The most distinctive residue at this site on the bacterial large ribosomal subunit protein uL22 is a phenylalanine at the end of a helix, just before a short loop. The design set against it was an 81-residue helical minibinder. All structures and binding effects here were computed, and would need experiments to confirm them.

Target sequence: MQVTAREKYIRMSPRKMRLVVDAVRGKPVNEALAILRFMPTVAAEAVRKAVASAVANAENNDALDAEDLYIHSITSDTGPSMKRFRPRAHGRVSPLIKRSANLTVVLAEKES

Starting binder: GEEEEEEEYERKFIKLLVKYIKEIEEDPKLSKKLDKLTKEMWESPKSDKFYMEVLKRMGGKEVSAEEFIKAVKEAYKKVFQ

The predicted pose of the binder on its target:
């Protein structure tokens, strides 16, 4: 049985997300959460939140146990870029480009 | 380029973390210490020098989770304090 969770519009570049995603792909969910907890990057927090949400969905909706779950697949795709403006003196603004990522997490049950 | 080099240091740091994660998680003293350091680094300005400093202190030697955490602590002090 597989459980999918998606997190869209994460304010993080897809490249930074890739390093974190690669570190946890294929691991049991509890090990993945431990790795993410100790990574000192904003990208790791986003990934941890998405994995934790997927685990909660599996537990609440499908009565699965986290100890029986692993990360079957996890991918980071480019999300929409957002144009933001920083305030400047005299009511002027300057443009900023804010990148985003879409994260897809698929959990599956381990087989014995 | 510089971006590729920064990614390389971060990747090596992540490999070390993954290597020691089970030992760290099984020892509440080590887990608590690393959790505190990670939280402080999360709130600090990010610095790629931190990853390089950790790797420098490990010196290519694989010793223990305690030595890894010590290297993280000393690197944090040097780079962020």
């Amino acid at each position: 049985m597989q459980v999918t969770a998606r997190e869209k519009y994460i304010r993080m570049s897809p490249r930074k997300m890739r390093l974190v995603v690669d570190a946890v792909r294929g691991k049991p969910v509890n090990e993945a959460l431990a790795i993410l907890r100790f990574m000192p990057t904003v990208a790791a927090e986003a990934v941890r939140k998405a994995v934790a949400s997927a685990v909660a969905n599996a537990e609440n909706n499908d009565a699965l146990d986290a100890e029986d779950l692993y990360i079957h697949s996890i991918t980071s795709d480019t999300g929409p870029s957002m144009k933001r403006f920083r305030p400047r003196a005299h009511g002027r603004v300057s443009p900023l480009i804010k990148r985003s990522a879409n994260l897809t997490v698929v959990l599956a049950e381990k087989e014995s | 380029g510089e971006e590729e080099e920064e990614e390389e240091y971060e990747r090596k740091f992540i490999k070390l973390l993954v290597k020691y994660i089970k030992e760290i998680e099984e020892d509440p003293k080590l887990s608590k210490k690393l959790d505190k350091l990670t939280k402080e680094m999360w709130e600090s300005p990010k610095s790629d020098k931190f990853y390089m400093e950790v790797l420098k202190r490990m010196g290519g030697k694989e010793v223990s989770a305690e030595e890894f955490i010590k290297a993280v602590k000393e690197a944090y002090k040097k780079v962020f304090q």

The binder's first helix lay across target Leu19, Ala34, Ile35, Phe38 and Met39, while its second met target Arg37, Phe38 and the stretch from Pro40 to Glu45. Each round was compared with the parent sequence, meaning the best design up to that point. Substitutions are always in the binder, and were kept only where noted.

## Round 1

Following I14M+E25K+T38L+Y51M, the complex was predicted to be less stable. In the parent, Ile14 rested on target Met39, Glu25 on target Ala34, and Thr38 on target Phe38 and Pro40, while Tyr51 only grazed the target loop. The variant could not be placed with confidence, so no single substitution can be blamed.

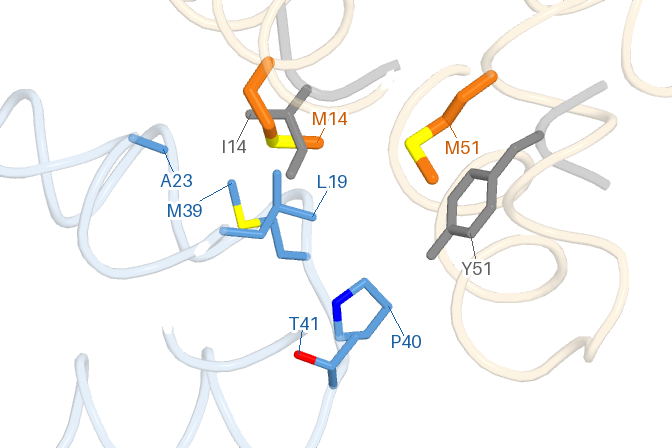
I14M and Y51M near target Met39, Pro40 and Thr41, with old side chains gray, new ones orange and target residues blue. The close-ups each come from a single predicted structure, whose polar contacts are dashed; the discussion ignores those that don't recur across predictions.

## Round 2

Binding-wise, the E25L+M41I variant was about unchanged in the prediction. Binder Leu25 took over the contact with target Ala34, and Ile41 the one with target Pro40, so both positions seemed to tolerate a branched hydrophobic residue. Some packing was lost elsewhere, including binder Phe13 on target Pro40, and the parent stayed.

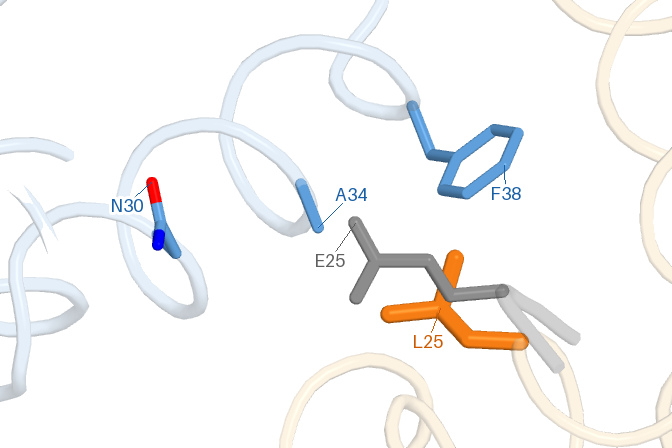
E25L beside target Asn30, Ala34 and Phe38.

## Round 3

Modeled next was E10R+I21L, which appeared to impair binding. Binder Glu10 had touched target Leu19, and Ile21 had sat against target Ala34, Ile35 and Phe38. No reliable pose emerged. Arginine may be unwelcome near the target's basic Arg15 and Lys16, or leucine's different branching may fit the hydrophobic patch poorly.

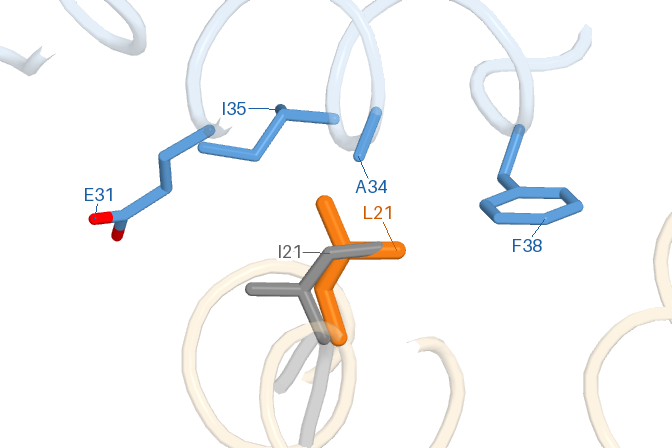
I21L, overlaid on the parent's pose, with target Ala34, Ile35 and Phe38.

## Round 4

Following I21K+D35V, the modeled complex was far less stable. The pair put a charge where binder Ile21 had met the hydrophobic patch, and removed the salt bridge from binder Asp35 to target Arg37. Either could plausibly explain why the binder no longer docked convincingly.

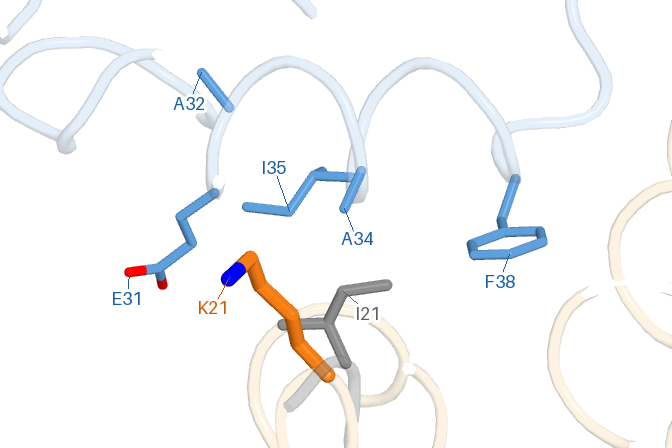
I21K, overlaid on the parent's pose, with target Glu31, Ala34, Ile35 and Phe38.

## Round 5

For predicted binding, the R11L+F50M variant was impaired. Binder Arg11 had lain against target Leu19, and Phe50 had just brushed target Pro40. Leucine might seem a natural partner for another leucine, but the pose became uncertain, and the old contacts do not explain why.

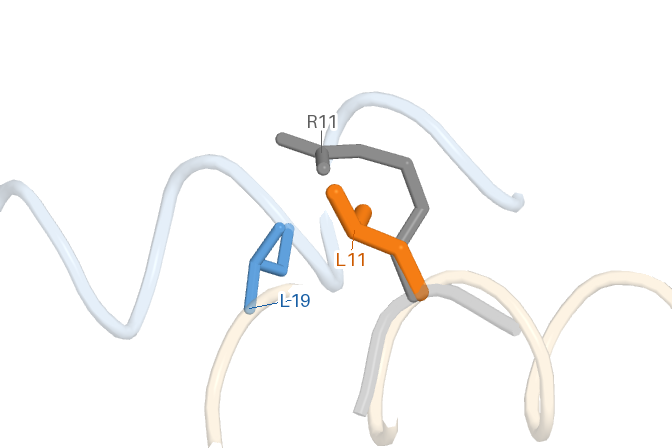
R11L, overlaid on the parent's pose, with target Leu19.

## Round 6

The model of E3K+F13L suggested severely impaired binding, with no dependable pose. Binder Glu3 had been at the fringe of target Arg15, where lysine would bring like charges together. Binder Phe13 had covered target Pro40, and aromatic rings often stack well on proline, so losing the ring may also have hurt.

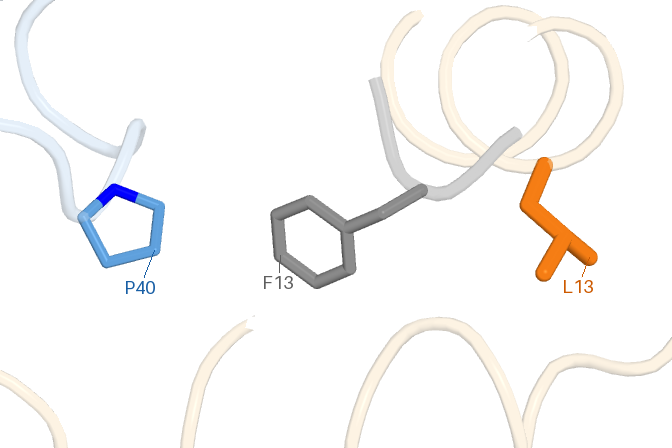
F13L, overlaid on the parent's pose, with target Pro40.

## Round 7

With I14Q+L34M, the complex was expected to be much less stable. Binder Ile14 had contacted target Met39, and Leu34 target Phe38. The variant's placement was unresolved, but a polar amide in place of isoleucine seems a poor match for methionine, and the more flexible Met34 may have added to the cost.

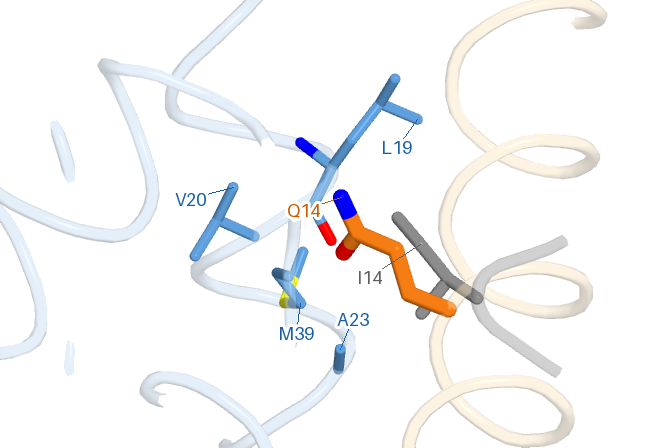
I14Q, overlaid on the parent's pose, with target Leu19, Ala23 and Met39.

## Round 8

Binding-wise, the I21V+W42R variant was greatly improved in the prediction. Binder Val21 kept isoleucine's contacts with target Ala34, Ile35 and Phe38, and Ile14 now reached target Ala23. Binder Trp42 had spread over target Pro40, Thr41, Val42 and Glu45. Arg42 still lay on Pro40 and Thr41, but also hydrogen-bonded to the backbone of target Leu36, Met39 and Thr41.

A guanidinium group is well suited to the carbonyl oxygens left free where a helix ends. That is a likely source of the gain, although the substitutions were not tested separately. This became the parent sequence.

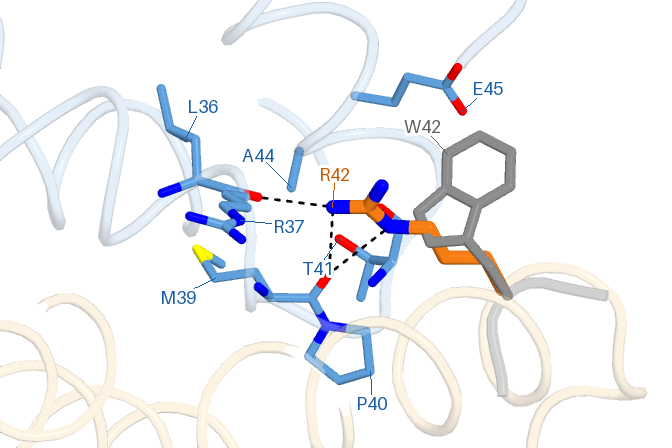
W42R with target Leu36, Met39, Pro40 and Thr41.

## Round 9

Modeled here was R11K+R42L, and it appeared to weaken binding sharply, leaving no trustworthy pose. Lysine kept the charge of binder Arg11, which had rested on target Leu19. Leucine, however, has no side-chain donors to replace the bonds from binder Arg42 to the target backbone, which is the more obvious suspect.

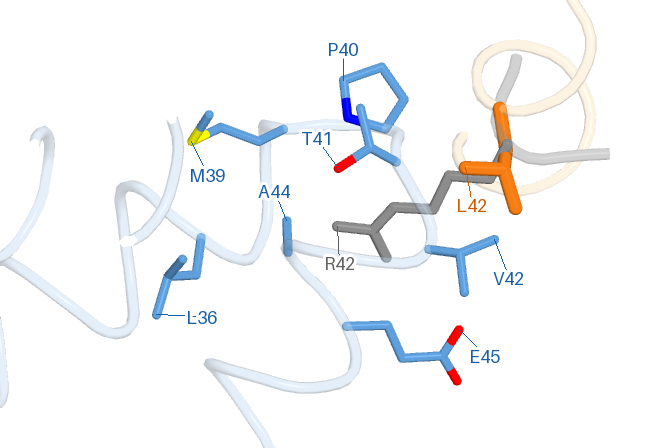
R42L with target Leu36, Met39, Pro40 and Thr41.

## Round 10

Following V21I+D35Y+T38L+R42W, predicted stability fell steeply. Binder Ile21 kept its patch and added target Glu31, but Tyr35 traded the salt bridge with target Arg37 for packing on target Phe38 and Pro40. Binder Thr38 had packed on target Phe38 and bonded to its backbone, whereas Leu38 hardly reached it.

Binder Trp42 bonded to that backbone in place of arginine's network, and Phe13, Ile14 and Leu17 each lost a contact. The added bulk apparently did not make up for these losses.

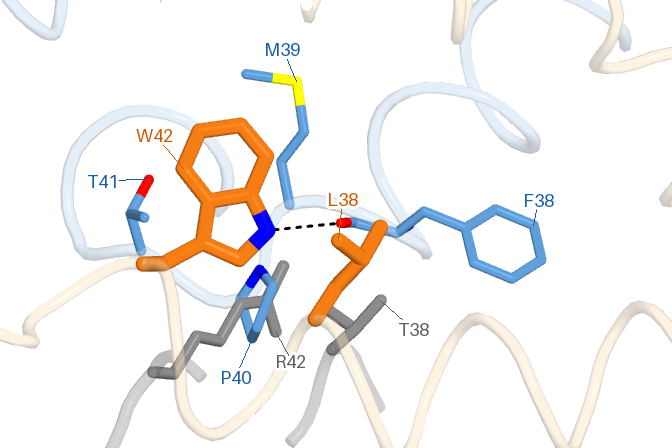
R42W and T38L near target Phe38, Met39, Pro40 and Thr41, with the parent overlaid on the new pose.

## Round 11

For predicted binding, the E6A+V18I+T38V+M41L variant was improved. Binder position 6 had no lasting contact before or after, Ile18 stayed on target Lys27 and Ile35, and Leu41 stayed on target Pro40. Binder Val38 gave up threonine's hydrogen bond but still packed on target Phe38.

The partners changed little, so a snugger hydrophobic fit or alanine's preference for helices may have been responsible. All four substitutions entered the parent sequence.

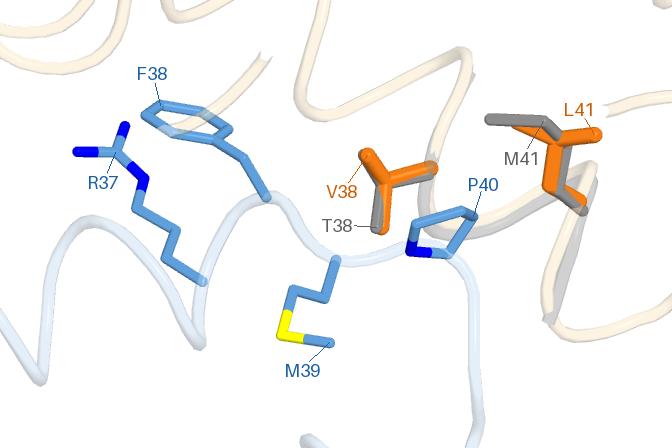
T38V and M41L beside target Phe38, Met39 and Pro40.

## Round 12

The model of E3N+V21E pointed to much weaker binding and gave no credible pose. Binder Glu3 had only skimmed target Arg15, but Val21 had been seated against target Ala34, Ile35 and Phe38. Burying a carboxylate there, near target Glu31, was probably costly, much as lysine may have been in round 4.

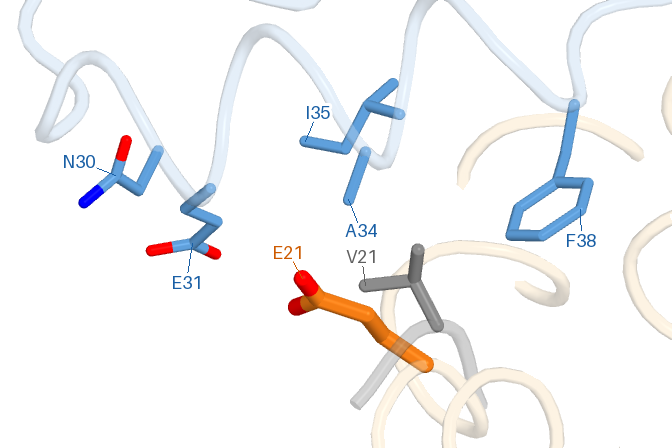
V21E, overlaid on the parent's pose, with target Glu31, Ala34, Ile35 and Phe38.

## Round 13

After L34V+V38I, the computed complex was far less stable. Both binder positions still touched target Phe38, and Ile38 and Ile14 gained target Pro40. Meanwhile, binder Glu7 and Glu10 came off target Leu19, and Leu17 came off target Met39. Reshaping the surface around the phenylalanine may have shifted the first helix.

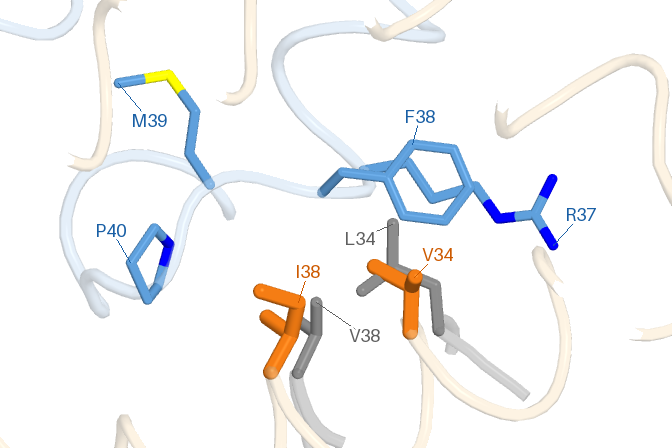
V38I and L34V around target Arg37, Phe38 and Pro40.

## Round 14

Binding-wise, the L41S+K46Q variant was predicted to be heavily impaired. Binder Ser41 scarcely reached target Pro40, which leucine had covered, and Gln46 lost lysine's marginal contact with target Lys16. Methionine, isoleucine and leucine had all served at position 41, so serine was probably too small and polar.

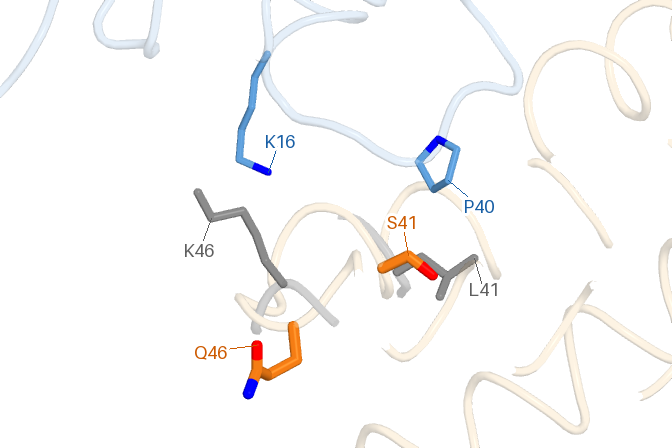
L41S and K46Q with target Pro40 and Lys16.

## Round 15

Modeled in this case was G1S+Y51H, which appeared to enhance binding. Binder position 1 had no consistent contact in either form, and His51 gave up the packing that Tyr51 had made on target Pro40. The contacts do not account for the gain. Both substitutions joined the parent sequence.

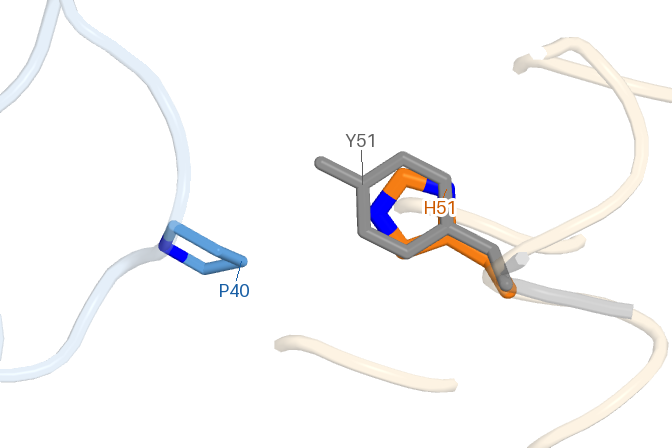
Y51H near target Pro40.

## Round 16

Following E3H+E10M+D35E+F50R, the complex was predicted to be less stable. Binder Met10 exchanged glutamate's salt bridge with target Lys16 for packing on target Leu19 and Pro40, while Glu35 preserved the bridge to target Arg37. Binder His3 remained peripheral, Arg50 lost a faint touch on target Pro40, and Ser31 left target Phe38. The missing bridge may have outweighed the new packing.

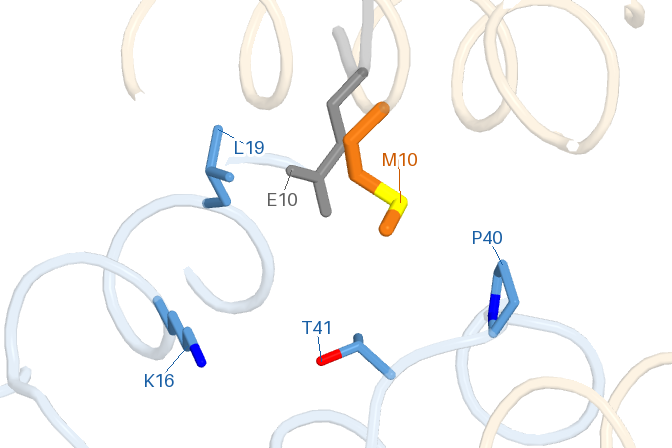
E10M with target Lys16, Leu19 and Pro40.

## Round 17

In predicted binding, the S31A+K36E variant was essentially unchanged. Binder Ala31 touched target Phe38 more lightly than serine had, and position 36 made no steady contact with either charge. Binder Arg42 gained a salt bridge to target Glu45, but with no clear net benefit, the parent was retained.

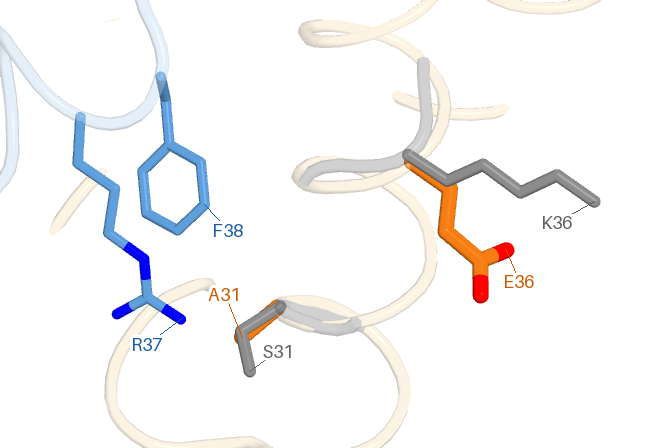
S31A and K36E near target Arg37 and Phe38.

## Round 18

The model of E10N+R11E+I24V+F50Y indicated a large loss of binding. Binder Asn10 dropped the salt bridge to target Lys16. Binder Glu11 stayed on target Leu19 but lost arginine's bridge to target Asp22, and relief from the like charge of target Arg18 apparently did not compensate.

Binder Val24 still met target Phe38, Tyr50 made no steady contact, and Glu7, Ile18 and Ser31 each lost some packing. The broken charge pairs seem the likeliest cause.

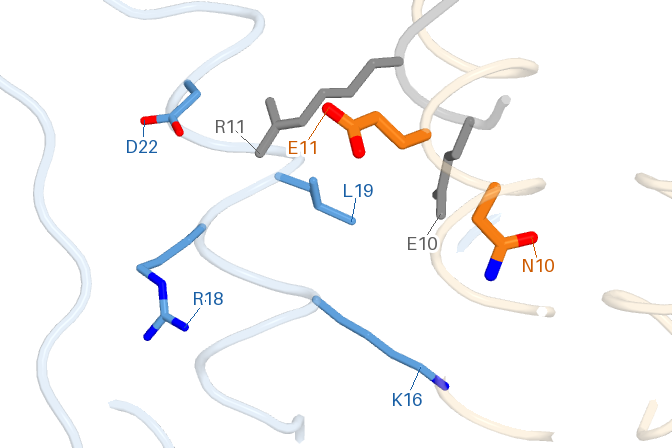
R11E and E10N facing target Lys16, Arg18, Leu19 and Asp22.

## Round 19

With I14L+E25R, the modeled complex was much less stable. Binder Leu14 kept target Met39 and added target Leu19 and Ala23, while Arg25 settled on target Ala34, which glutamate had only grazed. Binder Glu7 lost target Leu19, but contacts mostly grew, so they do not explain the result. Leucine's shape or a positive charge near target Arg37 could be involved.

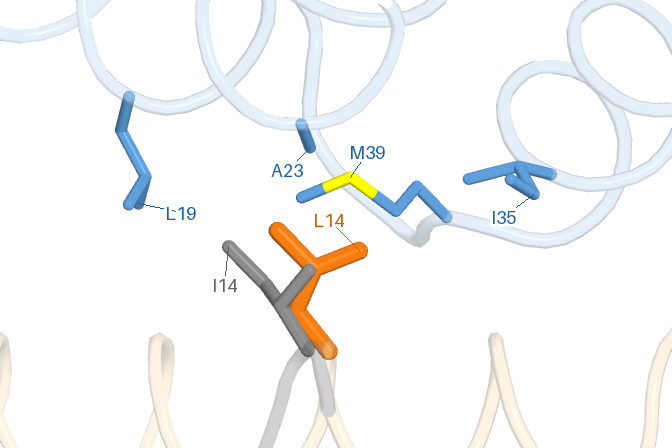
I14L among target Leu19, Ala23, Ile35 and Met39.

## What the predictions favor

The best design came from round 15 and carried G1S+E6A+V18I+I21V+T38V+M41L+W42R+Y51H. Its interface was modeled with confidence, and its predicted binding was far better than that of the starting binder.

Final binder: SEEEEAEEYERKFIKLLIKYVKEIEEDPKLSKKLDKLVKELRESPKSDKFHMEVLKRMGGKEVSAEEFIKAVKEAYKKVFQ

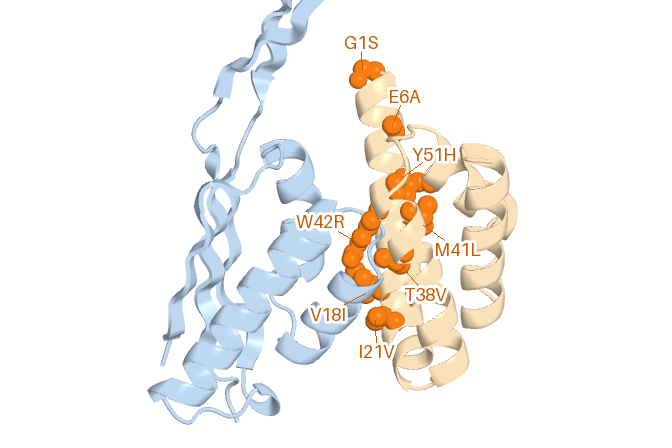
The final complex, with the target pale blue, the binder pale orange and side chains that differ from the start as orange spheres.

The predictions favor a close hydrophobic fit around target Phe38, supplied by binder Leu17, Val21, Ile24, Leu34 and Val38, with Ser31 alongside. Binder Ile14 on target Met39 and Ile18 on target Ile35 extend that surface, while Phe13 and a sizeable hydrophobic residue at position 41 cover target Pro40.

Among polar contacts, they favor binder Arg42 bonding to the backbone of target Leu36, Met39 and Thr41. They also favor an acid at binder position 35 for target Arg37, Glu10 for target Lys16, and Arg11 lying over target Leu19 and pairing with target Asp22.

Since substitutions always came in groups, the cautions are inferences. In the binder, the predictions argue against a charge at position 21, anything larger than valine at 38, a small polar residue at 41, replacing Ile14 or Arg42, and giving up the salt bridges for extra packing.